Biochemist: Our target is a ParB/Sulfiredoxin domain-containing protein, with this sequence: MSITSAAVDLITLINGLKVPVGSLGMTRQSMPQIDDDKLDRFIDELAERQIDMSEETVNVSELRLMQAEINKHKIWALMRVLRSKKGLRPIIITRDDYVLDGSHRMVAKLNKGPRTKIKVIRINMNALALVRMINSDRHSFGVRYRSYSGKELDGEG

The starting design is an 85-residue minibinder: MIIEVFGLEIDLEFNEKGEVKKVTVRSKDYTEEELKDIKDGDMSKNEQKAVAAVIAIYLVMKEMGKSEEEIEKTEDKVVKLLLGD

Predicted structure:
């Protein structure tokens, strides 16, 4: 079966997706990764350091990307996944509105409309300071980093 | 029908009415280290499978001439199966 026509249609849809202007330019490998089973540890470590956090509702258009790399195919598909599945873990942002965790979900929500509101956890620390702190003690925060190879790998079924 | 998306094999089985009756998602043989790189930012392993499955469903069913409504219905069923409810 040929899927050439469908693939062209998909490329057209993907090219129409909006991505926020600019980023901090962080590579995928330099972004701290918070696995689902480490989220509580990450939050607990912030609390141990007396760093304030708040649950907020914000306009998604106010948010900025830390990471330079966004996969538009994943954004498009995630928008469709989110049609059926709600209650994914919260997007985590910094004091200065950068997305620490949830970049693809943020961009997916942005493409639902310019005034889309989302629930976030805001960490009361600026993005660069926060990343430096996490990097100085990754074990305590329970974060990991992707391998240097930068391989875009798939899940196991 | 088998299609590869983001290095996952998505195997879509259709009934005689052209509806998807089974979806199988398989990874290739990856080391433990490669598997740790699977999470793409904020997406869990199953969320990444759902994302790949949605792309596969769109490509196959669109080429089969299925309507957007049929495609979305299939996507919703598969997402529910992969992510739970």
């Amino acid at each position: 079966m040929s899927i050439t026509s469908a693939a062209v249609d998909l490329i057209t849809l993907i090219n129409g997706l909006k991505v926020p202007v600019g980023s901090l330019g962080m590579t995928r490998q330099s972004m701290p990764q918070i696995d689902d089973d480490k989220l509580d540890r990450f939050i607990d470590e912030l609390a141990e350091r007396q760093i304030d956090m708040s649950e907020e509702t914000v306009n998604v258009s106010e948010l900025r990307l830390m990471q330079a790399e966004i996969n538009k195919h994943k954004i498009w598909a995630l928008m469709r996944v989110l049609r059926s599945k709600k209650g994914l873990r919260p997007i985590i942002i910094t004091r200065d509105d950068y997305v620490l965790d949830g970049s693809h979900r943020m961009v997916a929500k942005l493409n639902k409309g310019p005034r889309t509101k989302i629930k976030v956890i805001r960490i009361n620390m600026n993005a660069l300071a926060l990343v430096r702190m996490i990097n100085s003690d990754r074990h305590s925060f329970g974060v990991r980093y992707r391998s240097y190879s930068g391989k875009e790998l798939d899940g196991e079924g | 029908m088998i299609i590869e998306v983001f290095g996952l094999e998505i195997d879509l089985e259709f009934n005689e009415k052209g509806e998807v009756k089974k979806v199988t998602v398989r990874s290739k043989d990856y080391t433990e280290e490669e598997l740790k790189d699977i999470k793409d930012g904020d997406m869990s392993k199953n969320e990444q499978k759902a994302v790949a499955a949605v792309i596969a469903i769109y490509l196959v069913m669109k080429e089969m001439g299925k309507s957007e409504e049929e495609i979305e219905k299939t996507e919703d069923k598969v997402v529910k199966l992969l992510l739970g409810d």

How does it sit?

Structural biologist: Its second helix lays V51, V54, I55, Y58 and L59 across a helical target surface that includes L10, W76 and A77. Acidic residues on its third helix pair with target R80 and R83, while its first helix and the following loop reach toward target G102 and R146. All structures and outcomes here are computed, and none has been checked by experiment.

Biochemist: What does Y30E do, in a binder loop?

Structural biologist: It scores level with the start, which remains the current lead. The tyrosine rests on target L153, whereas glutamate finds no lasting partner, so that contact looks dispensable.

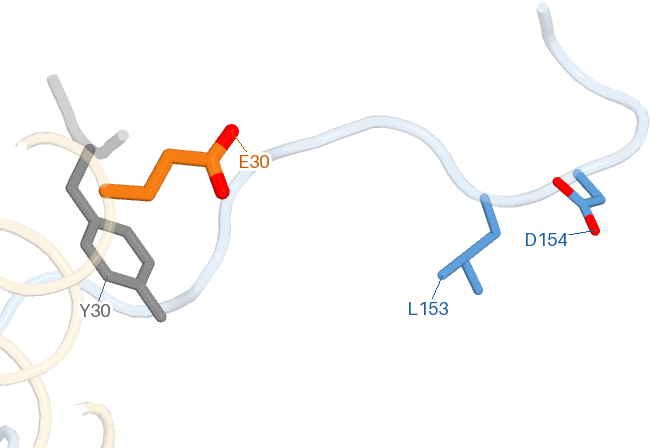
Y30E near target L153 and D154, with the old side chain gray, the new one orange and target residues blue. Throughout, dashed lines are the polar contacts of just the one model drawn; the discussion ignores those that don't recur across predictions.

Biochemist: And E75K, on the third helix?

Structural biologist: That mutant scores far below the lead. Glutamate forms salt bridges with target R80 and R83. Lysine hydrogen-bonds to target S84 and the R80 backbone, but puts a positive charge beside R83, and binder E68 loses its bridge to R80. Trading attraction for repulsion probably explains the drop.

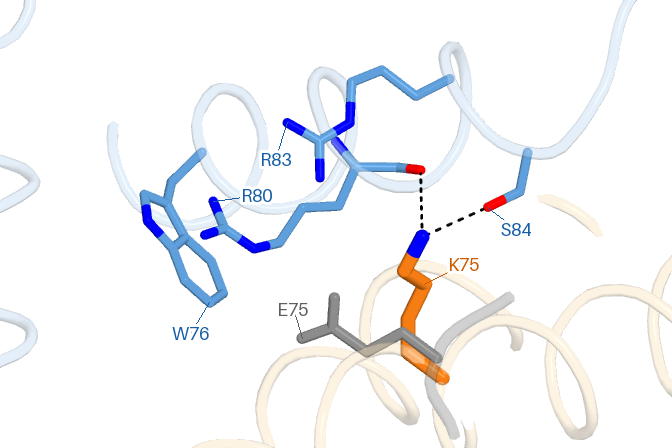
E75K with target W76, R80, R83 and S84.

Biochemist: What about D42S in the loop, with V54A on the second helix?

Structural biologist: The pair is strongly disfavored by the calculation. D42 sits against target D101 and G102, and V54 against target A77 and R80; their smaller replacements only graze the surface. Both may leave gaps, but I can't divide the blame.

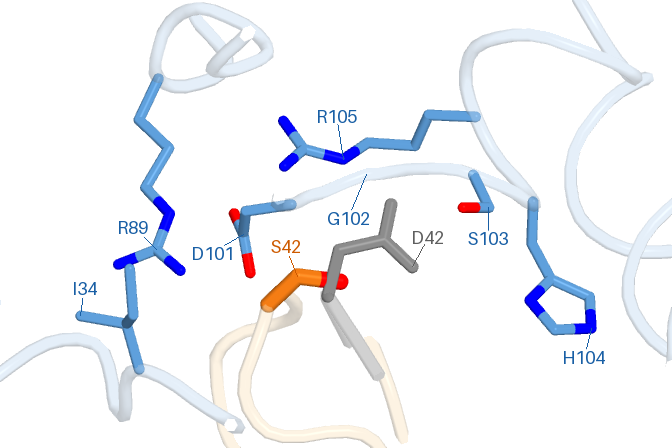
D42S with target I34, R89 and D101 through R105.

Biochemist: How about E34L on the first helix and L59I on the second?

Structural biologist: Together they are expected to hurt. Leucine at 34 gives up a salt bridge to target K151. Isoleucine at 59, which branches closer to the backbone, keeps target A6 and L10 but loses target I3 and A7. Either change could be responsible.

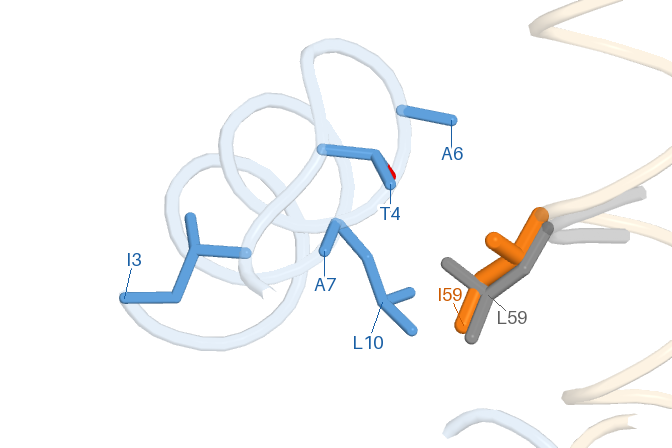
L59I with target I3, T4, A6, A7 and L10.

Biochemist: And V79L, on the third helix?

Structural biologist: The score hardly moves, so the lead stands. Both side chains lean on target V81, and the extra carbon apparently adds little.

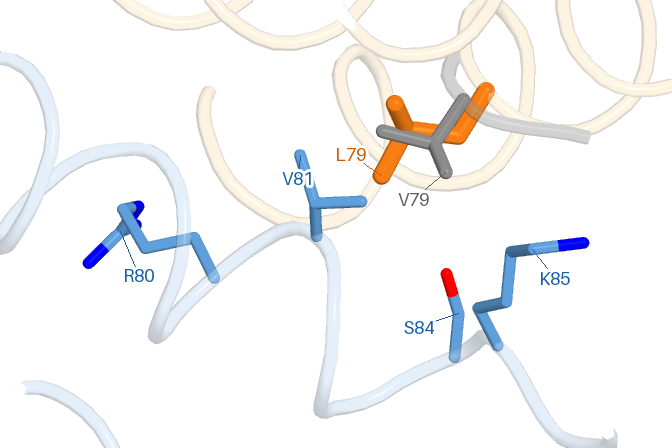
V79L with target R80, V81, S84 and K85.

Biochemist: Suppose two glutamates are shortened, with E34D and E63D?

Structural biologist: The calculation has no real preference, and the lead is unchanged. D34 loses target K151, suggesting that this bridge is expendable. On the second helix, D63 stays by the target's N-terminus, hydrogen-bonding to the backbone of target I3 instead of A6.

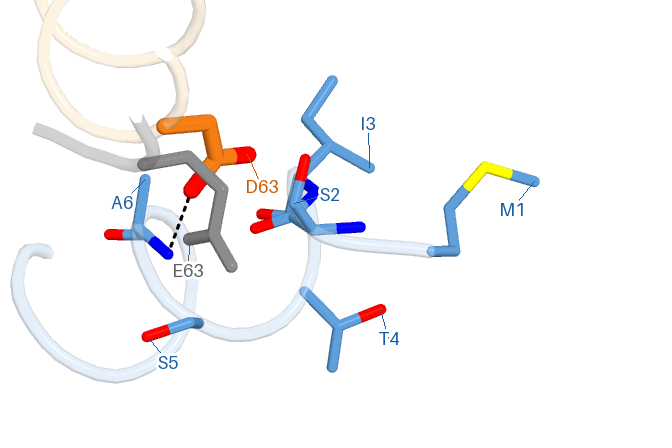
E63D with target M1 through A6.

Biochemist: What happens with E47K, on the second helix?

Structural biologist: It is far inferior by the score. E47 lies against target L88, but the mutant has no reliably predicted placement, so I can't describe new contacts. Lysine may suit this arginine-rich region poorly, though the old contact alone doesn't explain the loss.

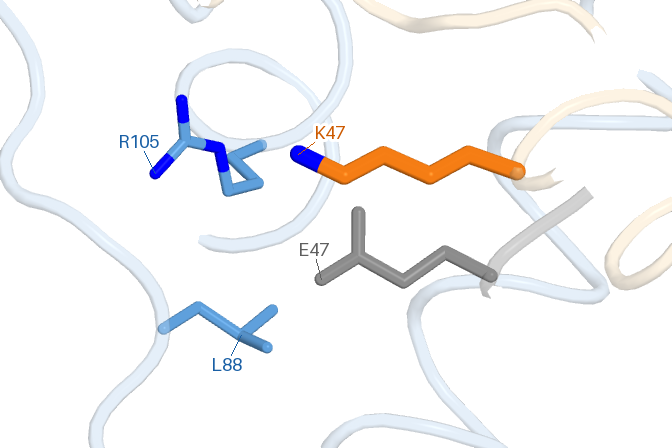
E47K laid onto the earlier design's pose, with target L88 and R105.

Biochemist: And D42N by itself?

Structural biologist: It scores below the lead. Asparagine keeps target G102 and makes a backbone-mediated hydrogen bond with target R105, but loses target D101. Since it is nearly the same size as aspartate, I suspect the missing negative charge matters.

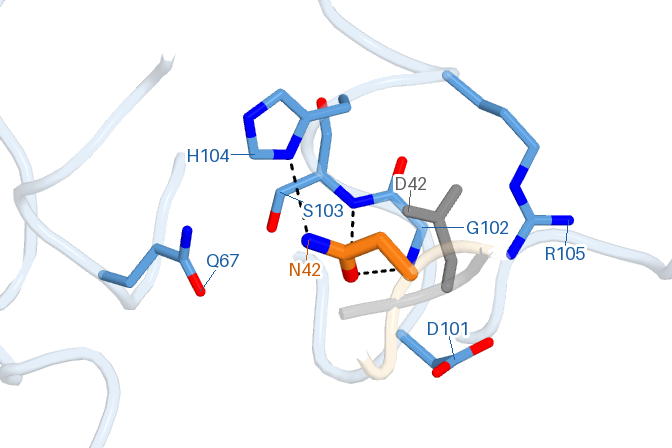
D42N with target Q67 and D101 through R105.

Biochemist: What about K62Q on the second helix, plus E75R?

Structural biologist: That combination is expected to hurt badly. In the lead, K62 touches target A6 and E75 pairs with the target arginines; the mutant's placement is too uncertain to read. Repulsion at 75 would fit the lysine result, but K62Q may contribute too.

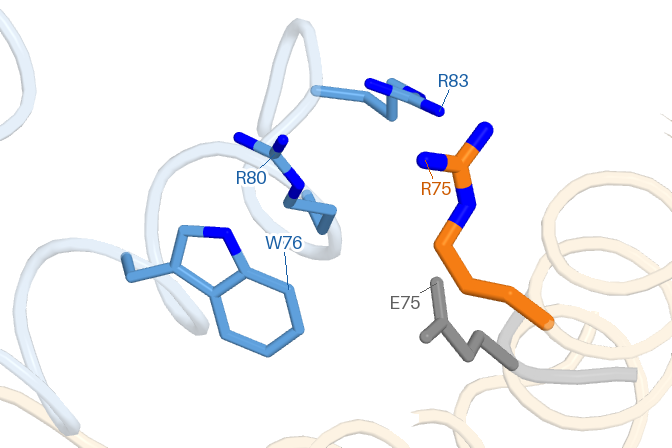
E75R with target W76, R80 and R83.

Biochemist: And D42N combined with K45Y, on the second helix?

Structural biologist: This mutant is inferior by the score. N42 now hydrogen-bonds to target D101 and the backbone of target L100, while neither lysine nor tyrosine at 45 holds a contact. The new bonds apparently don't make up for losing aspartate.

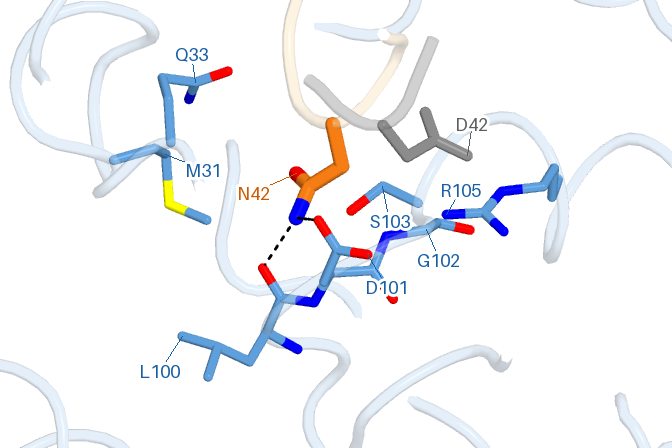
D42N with target M31, Q33, L100 through S103, and R105.

Biochemist: How does D37E, on the first helix, fare with K45H?

Structural biologist: The pair is favored by the calculation and becomes the current lead. Oddly, E37 gives up the aspartate's contact with target R146 and hydrogen bonds to target S147, and H45 has no stable partner either. Binder K39 does settle against target D35 and R144, so the benefit may be indirect. Neither mutation can take the credit alone.

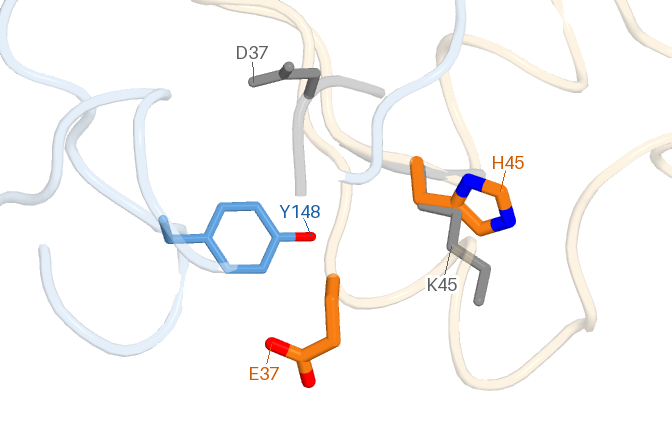
D37E and K45H near target Y148, with the old binder laid onto the new pose.

Biochemist: On that background, what about E37Q with K39E, in the loop?

Structural biologist: It scores about even, so the lead keeps E37 and K39. Lysine's salt bridge to target D35 and backbone-mediated bond to target R146 disappear, and both new residues merely brush target R144. The contacts don't explain why this costs so little.

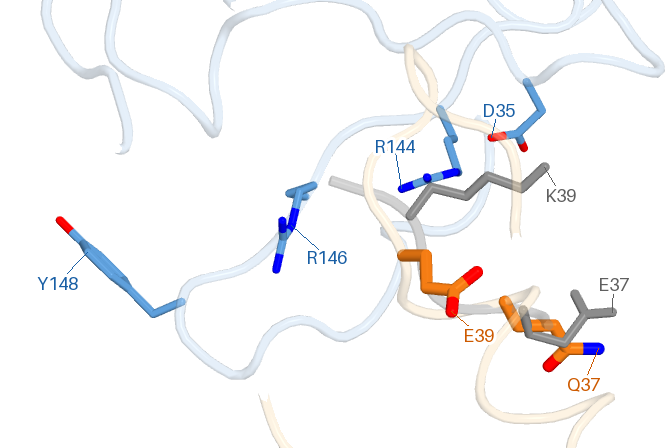
K39E and E37Q with target D35, R144, R146 and Y148.

Biochemist: And D42Y?

Structural biologist: It scores far below the current lead. There, D42 nestles against target D101 through H104 and hydrogen-bonds to the backbone of target S103, H104 and R105. Tyrosine loses those bonds and lies toward target P32 and Q33. A compact carboxylate suits backbone NH groups at the start of a helix, which could explain why serine, asparagine and tyrosine all appear in poorer mutants.

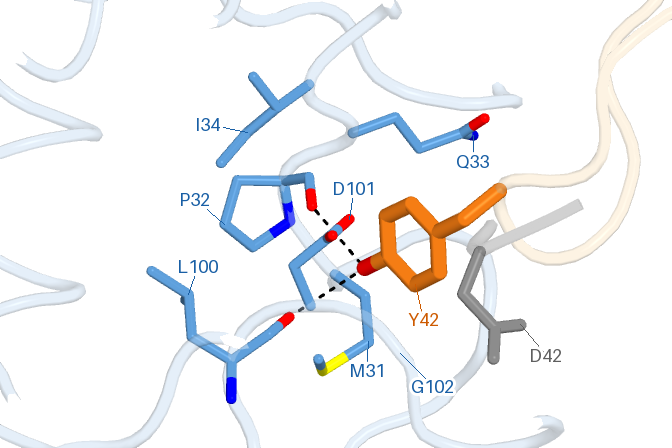
D42Y with target M31 through I34 and L100 through G102.

Biochemist: What does Y30P do?

Structural biologist: It is expected neither to help nor to hurt, and isn't kept. In this lead the tyrosine only skims target K151, and proline makes no persistent contact. As with glutamate, there seems little to lose here.

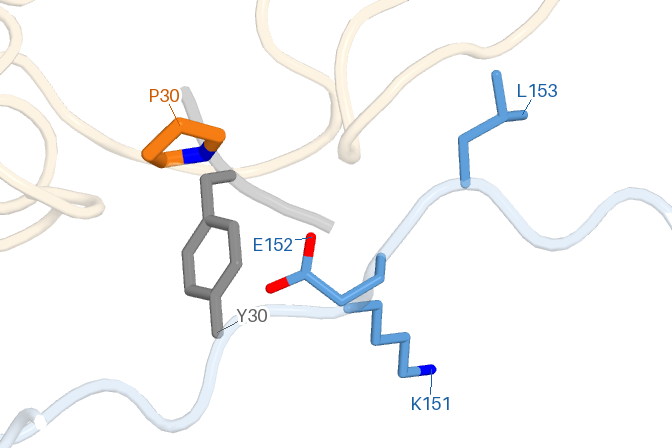
Y30P with target K151, E152 and L153.

Biochemist: And Q48V, on the second helix?

Structural biologist: It is superior by the score and takes over as lead. Glutamine grazes target K74, while valine has no regular target contact. Elsewhere, binder M43 gains target L78, and binder E37 and K39 gain hydrogen bonds with target R146 and I34, respectively, although binder D40 loses its bridge to R146. Valine may help position the neighboring loop, but that is an inference.

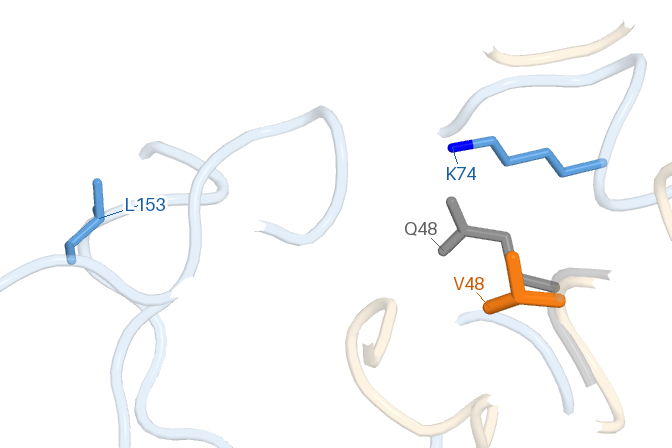
Q48V with target K74 and L153.

Biochemist: Which design comes out best overall?

Structural biologist: The one carrying D37E, K45H and Q48V. It scores far above the start, and its interface is confidently predicted. Its sequence is: MIIEVFGLEIDLEFNEKGEVKKVTVRSKDYTEEELKEIKDGDMSHNEVKAVAAVIAIYLVMKEMGKSEEEIEKTEDKVVKLLLGD

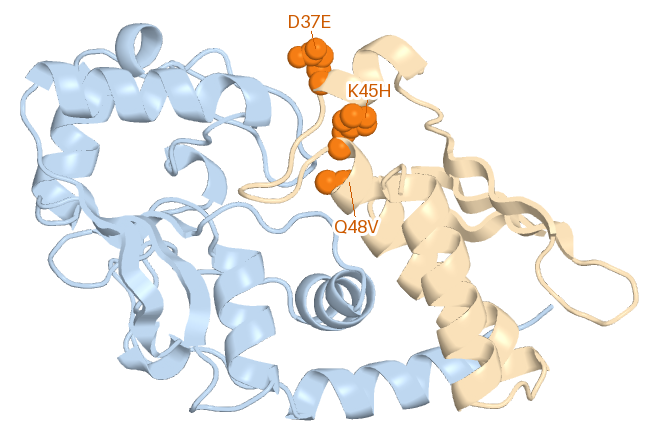
The final complex, with the target pale blue, the binder pale orange and side chains that differ from the start as orange spheres.

Biochemist: So what does this target want from a binder?

Structural biologist: The predictions favor a hydrophobic helix face flanked by acidic side chains. Binder V51, V54, I55, Y58 and L59 cover the target surface running from I3 and L10 to W76, A77 and L78. The mutants with V54A or L59I score lower, though each carries another mutation.

The clearest preferences are aspartate at binder 42, which in the final model bonds to the backbone of target H104 and R105 and pairs with the R105 side chain, and glutamate at binder 75, facing target R80 and R83. Binder E68, E72 and D76 join that acidic patch, while binder D40 meets target R28 and K74.

Positive charge at binder 47 or 75 is disfavored, as are the neutral replacements tried at 42. Binder positions 30 and 79 look tolerant. The calculation also favors E37 with H45, and valine at 48, so residues making little direct contact deserve attention too.